User: The target is bacterial shikimate kinase: MSGTRQFHNIALIGFMGTGKSSVGHIVADQLRFSFLDTDELIESRRGKSISAIFSEEGEPAFREYERDLVLELASRNKTVISTGGGLGANTANVASLKEYSFVVCLWASPEKIWDRVRSQTHRPLLREADPLGKIRQLLAAREPFYKEADVLLNTEVRCLKEVAQQVLHQFQLAKTLYR
The starting design is a 71-residue minibinder: MTEHERELQRAIDKYDNSFDLIKALAHDPELRRMQERVLGAPSDTVLFRDPDGDLYVILENERGVVALKLK

The two are predicted to dock like this:
């Protein structure tokens, strides 16, 4: 919808290891916005880890929690929303986020993602026999959904502070374009 | 449009996938050199989708801003 879209929030989508939560905190602080991480909120509300939700209730249950949360967040204002990597890999979720948020995809190559996450033993991906191959597979499958973001930012050549400044800059520009 | 901008425009027009493009802009040495020539120094480069749904490569540094529309 040309020139009629209004947004009061910023949503960060993209694969794990691209710095969404760290960038989101910096952006929220600069704007005096609230910060929200969808994975953490789901875990807090369910009283268990995402890994436990998958094993005890199944992945479809987790995707329903994500969808329900995306719909709930339509009432939020002045919030930076850091999303789990699978949340933005859903056309309906991205479309809903765009109704109330400026959507930024943070991107990095599979190799860079692996370099960033390989020291984090708590991530389920690290239990795969071929983690880099799995990252390649998942990223390739998710890219068609991530491309619907308002902005796509490469995080490989900038530090997190510089990425955050670019998010702020693009948000300010977009607000002038959608007036 | 400068000749450096036209050169970069022709190169980016060859991409039909925004993720292939953002990867190439970051990693392909010739595209990196083309981006530097446009503003005469290293630049920040982003892909931006405007309100009409059109995609742009935006280069920006202390010397200026250049936006190249993808076809």
Where does it sit on the target?

Expert: The binder's first strand runs along the target strand around L152, with backbone hydrogen bonds from binder L47 to target L152 and binder R49 to target D150. Its second helix lays F19 and I22 on a hydrophobic patch around target W107 and L152. All structures and binding outcomes here are computed, with no experiment behind them.

User: What is the expected outcome of L47P+D50K relative to the start?

Expert: Binding is likely impaired. In the first strand, binder L47 pairs with and packs against target L152, while binder D50 only grazes target Y178. The variant cannot be placed reliably. Proline has no backbone NH and may disrupt strand pairing, though its effect is not separated from that of D50K. The start remains the running best.

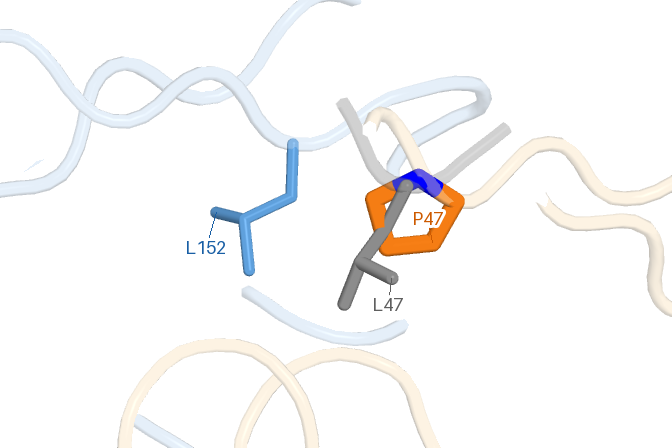
L47P beside target L152, with the old side chain gray, the new one orange and the target's residues blue. Only one of the repeated predictions is pictured each time, with dashes for its possible hydrogen bonds; only those that persist from model to model count as bonds in the text.

User: Would K23E+T45A make the binder better?

Expert: Probably, yes, and by a large predicted margin. Binder position 23, in the second helix, rests on target W107 as either residue, and glutamate even brings a like charge near target E111. Position 45, in the first strand, makes no lasting contact either way. Elsewhere, binder N17 gains packing and S18 gains hydrogen bonds with target E143, while binder F48 leaves target V151. The mutated residues' own contacts do not explain the gain. Both mutations enter the running best.

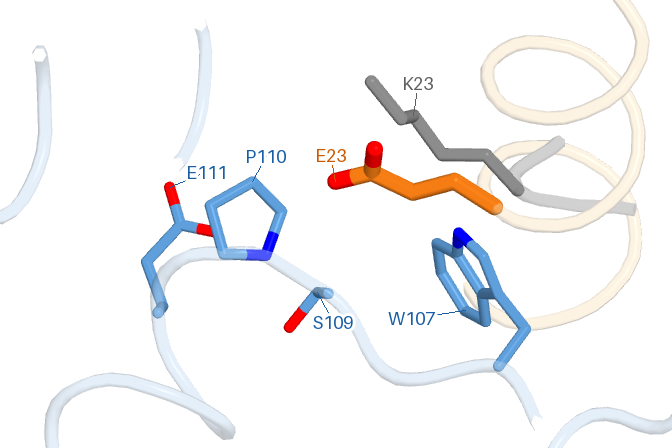
K23E with target W107, S109, P110 and E111.

User: Is binding gained or reduced with V46G?

Expert: Greatly reduced, in the prediction. Binder V46, in the first strand, packs against target L153 and Q166, which glycine hardly reaches. Binder N17 and S18 also lose target E143, despite some new packing by F19 and H27. Valine probably both fills this space and steadies the strand, so it stays.

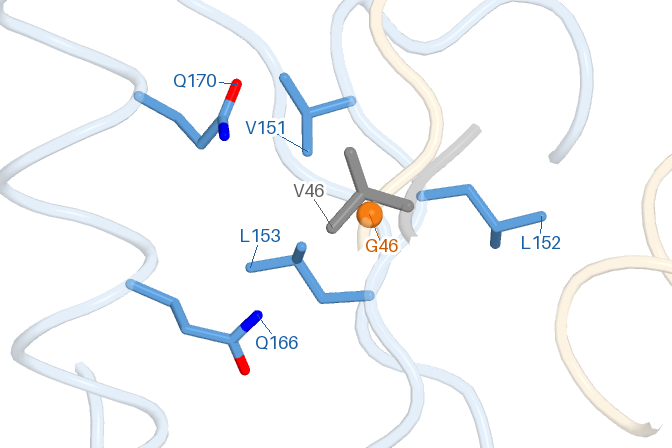
V46G with target V151, L152, L153, Q166 and Q170.

User: How is E60L expected to compare with the running best?

Expert: Binding is likely much impaired. Binder E60, in the second strand, hydrogen-bonds to target H169 and lies against it. Leucine loses both interactions and only brushes target Q166 and Q170, and the salt bridge from binder R49 to target E148 also goes. This suggests that the histidine needs a polar partner. E60 is kept.

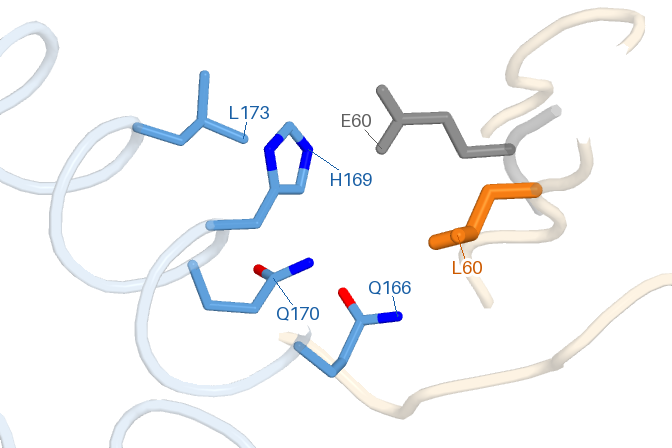
E60L with target Q166, H169, Q170 and L173.

User: Would F19L+E60D improve the binder?

Expert: Probably not; it is predicted to be far worse. Binder F19 nestles among target W107, L139, E143, Y146 and L152, whereas leucine reaches only W107 and E143. Binder D60 keeps the charge but loses target H169, presumably because it is shorter. Binder I22 also slips off target L153 and N154. Either mutation could be responsible, and neither is kept.

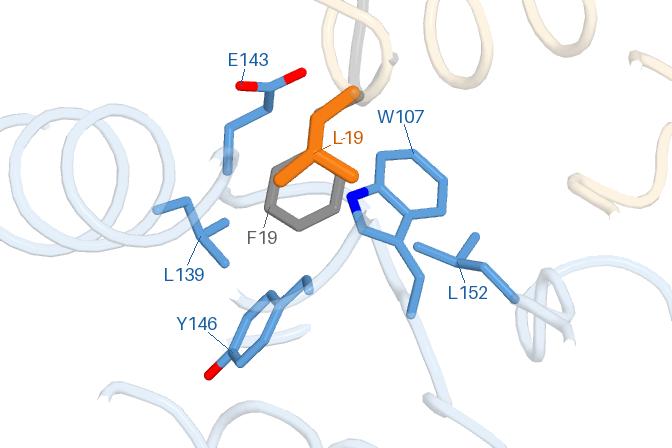
F19L with target W107, L139, E143, Y146 and L152.

User: Does S18Y+F19V gain or lose binding?

Expert: It is predicted to lose a great deal. In the second helix, binder Y18 keeps the backbone hydrogen bond to target E143 but trades serine's side-chain bond for packing on target K147. Binder V19, like leucine, loses target L139, Y146 and L152. A smaller residue plausibly underfills this pocket, although position 19 does not change alone. The running best stands.

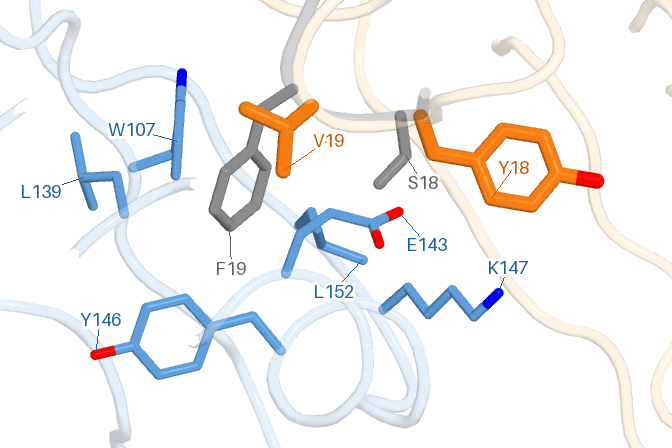
S18Y+F19V with target W107, L139, E143, Y146, K147 and L152.

User: What is the expected binding outcome of R49M?

Expert: Likely far weaker than the running best. Binder R49, in the first strand, hydrogen-bonds to the backbone of target K147, forms a salt bridge with E148 and packs against E148 and D150. Methionine keeps only the backbone pairing with D150 and the packing on E148. Arginine's polar tip therefore seems valuable, even near the positive charge of target K98, and R49 stays.

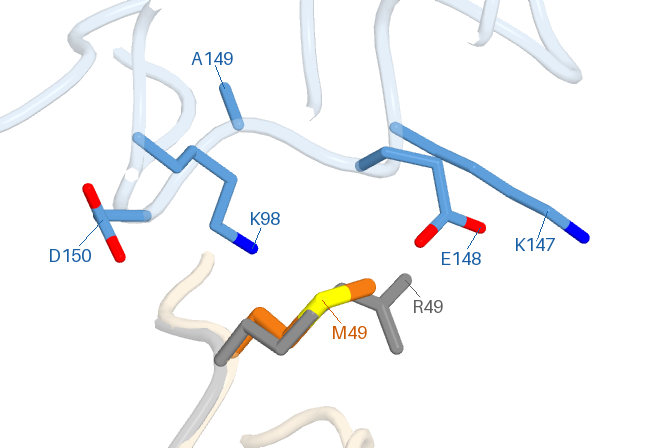
R49M with target K98, K147, E148, A149 and D150.

User: Would I22L+V38I make a better binder?

Expert: Probably, yes; predicted binding improves. Binder L22 meets the same target residues as isoleucine: W107, L152, L153 and N154. Binder position 38, in the third helix, has no consistent contact before or after. Binder F19 gains target C105, while R49 loses its salt bridge to target E148, so that bridge appears dispensable. The second helix may settle better, but neither mutation can be credited alone. Both are carried forward.

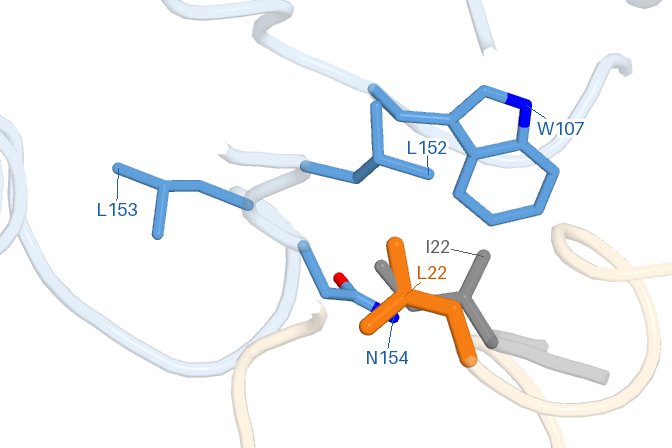
I22L with target W107, L152, L153 and N154.

User: Is binding gained or reduced with N17H+R49F?

Expert: Sharply reduced, as modelled. In the running best, binder loop residue N17 only skims target E143, while binder R49 engages target K147, E148 and D150. The variant has no dependable placement, so its contacts cannot be read. Losing arginine's hydrogen bonding would fit the R49M result, but N17H may contribute. Both are dropped.

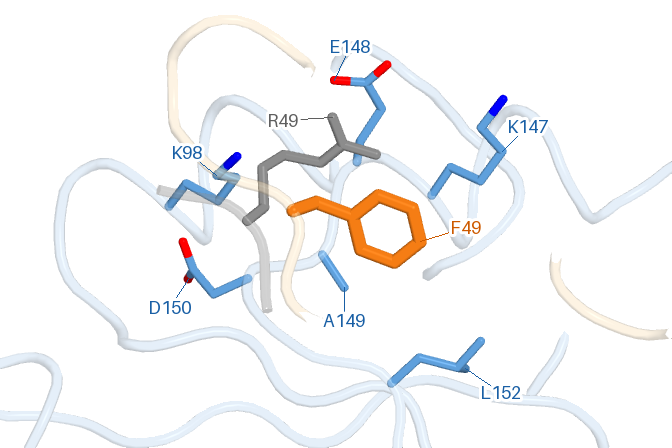
R49F with target K98, K147, E148, A149, D150 and L152.

User: What is expected of A26G relative to the running best?

Expert: Binding is likely improved. Binder position 26, in the second helix, makes only glancing contact with target N154 and V157 as either residue. Neighbouring binder H27, however, gains a hydrogen bond to target N154, and binder R49 regains its salt bridge with target E148. Removing the methyl group may let the helix approach more comfortably. G26 joins the running best.

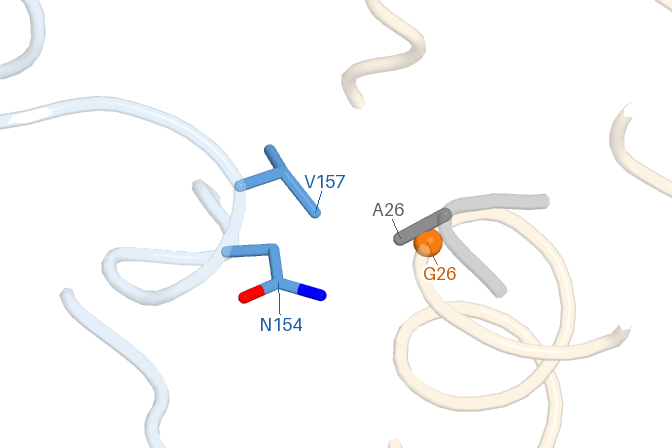
A26G with target N154 and V157.

User: Would G26I+F48Y make the binder better?

Expert: Probably not; the prediction is much worse. Binder I26 now packs against target N154 and V157, but binder H27 loses its bond to N154 and F19 loses target C105. In the first strand, binder F48 rests on target L177, whereas tyrosine only grazes that residue and target D150, V151 and Q170. Bulk at 26 may displace the helix, or the added hydroxyl may fit poorly. Neither is kept.

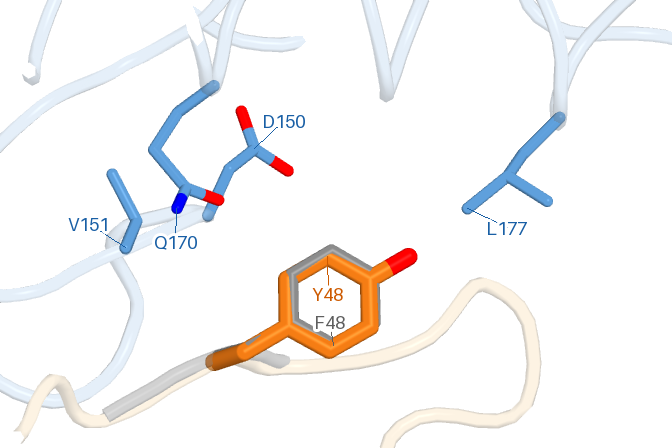
F48Y with target D150, V151, Q170 and L177.

User: Does binding rise or fall with S18I+L47F?

Expert: Neither; it is predicted to be about unchanged. Binder I18 gives up the hydrogen bonds to target E143 and leans on target K147. Binder F47 keeps leucine's backbone pairing and packing with target L152. Other shifts may cancel out: binder V46 gains target Q170, for example, while binder L22 loses target L152. The running best retains S18 and L47.

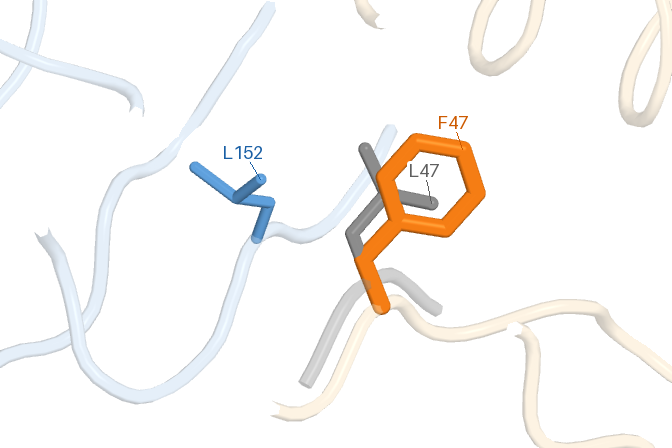
L47F with target L152.

User: How is H27R+R49H expected to fare?

Expert: Binding is likely impaired. Binder H27, in the second helix, hydrogen-bonds to target N154 and E156; arginine instead bonds to target S109 and forms a salt bridge with E156. Binder H49 still pairs with target D150 and bonds to the backbone of A149, but loses K147 and E148. Binder N17 and S18 also release target E143. Histidine's shorter reach at 49 may be the cost, though H27R could share the blame. Neither is adopted.

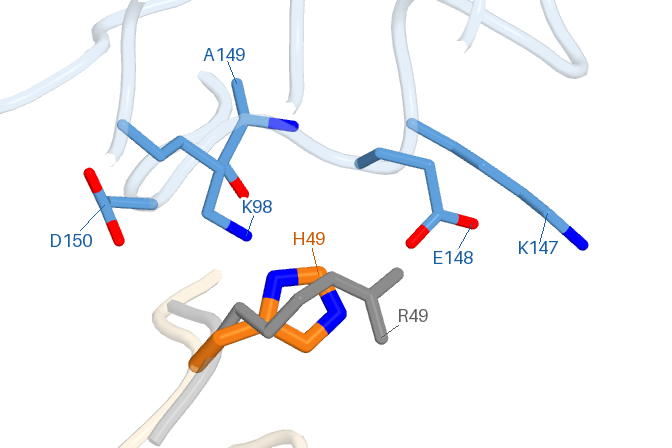
R49H with target K98, K147, E148, A149 and D150.

User: Would L47P+R49K improve the binder?

Expert: Probably not; predicted binding is far worse. Binder L47 and R49 normally pair with the backbone of target L152 and D150, and no trustworthy arrangement emerges for this variant. As with the earlier proline variant, disrupted strand pairing is a reasonable inference, which leaves open whether lysine could replace arginine. The running best is unchanged.

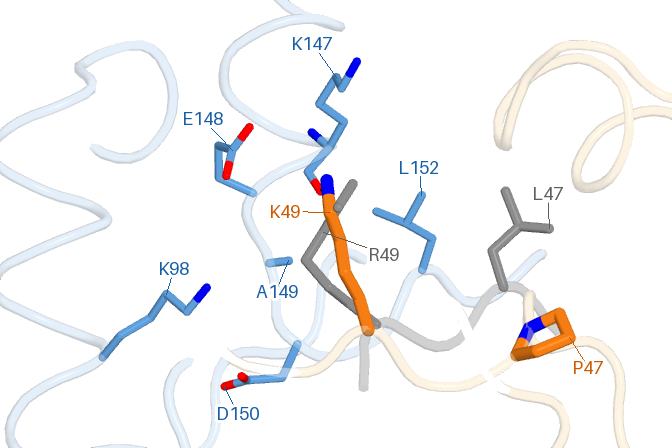
L47P+R49K with target K98, K147, E148, A149, D150 and L152.

User: Is binding gained or reduced with L47W+F48Y?

Expert: Heavily reduced, by prediction. Binder W47 still pairs with and packs against target L152, and Y48 still lies on target L177, so the local contacts do not explain it. In the binder's second helix, E23 gains a salt bridge to target R136, but F19 loses target C105, and L22 and H27 lose target N154. A bulkier strand may shift that helix. Both mutations are set aside.

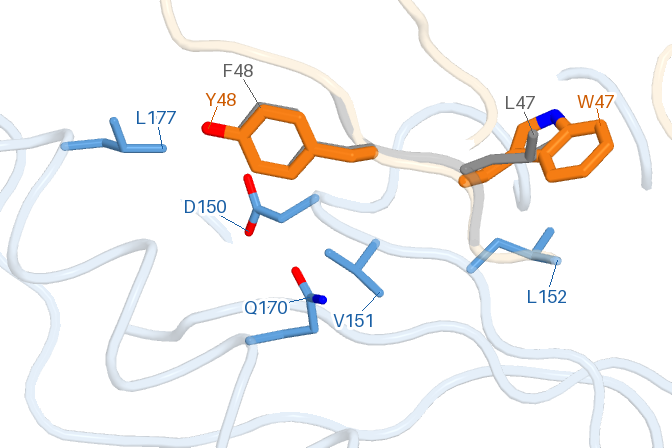
L47W+F48Y with target D150, V151, L152, Q170 and L177.

User: Which design is best overall?

Expert: The one carrying I22L+K23E+A26G+V38I+T45A, which has a confidently modelled interface and is predicted to bind far better than the start: MTEHERELQRAIDKYDNSFDLLEALGHDPELRRMQERILGAPSDAVLFRDPDGDLYVILENERGVVALKLK

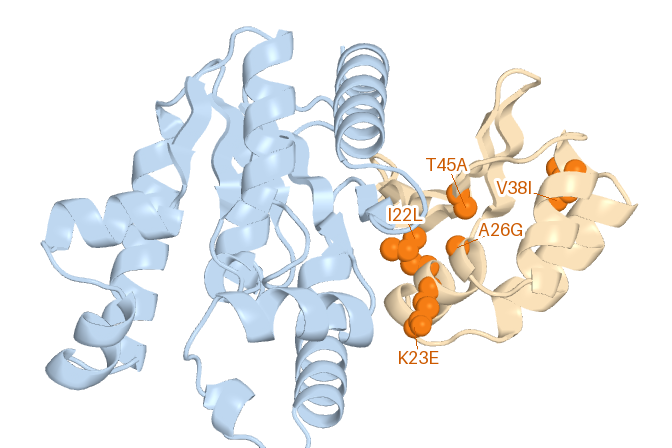
The final complex, with the target pale blue, the binder pale orange and the side chains that differ from the start as orange spheres.

User: What does this target want from a binder?

Expert: The predictions favor a strand paired with target D150 and L152, beside a helix covering the patch around target W107. On the binder's strand, they favor V46 for hydrophobic packing, leucine or perhaps phenylalanine at 47, F48 against target L177, and the long, hydrogen-bonding R49. On the helix, they favor aromatic F19, aliphatic L22 and tiny G26, with H27 bonding to target N154 and E156. Binder E60 supplies a polar partner for target H169. Binder L22, E23, I38 and A45 arrive in pairs, so their individual worth is unknown.

The predictions disfavor glycine at binder position 46 and nonpolar replacements at 49 or 60. On the less certain evidence of paired mutations, they also disfavor proline or tryptophan at 47, tyrosine at 48, bulk at 26 and smaller side chains at 19.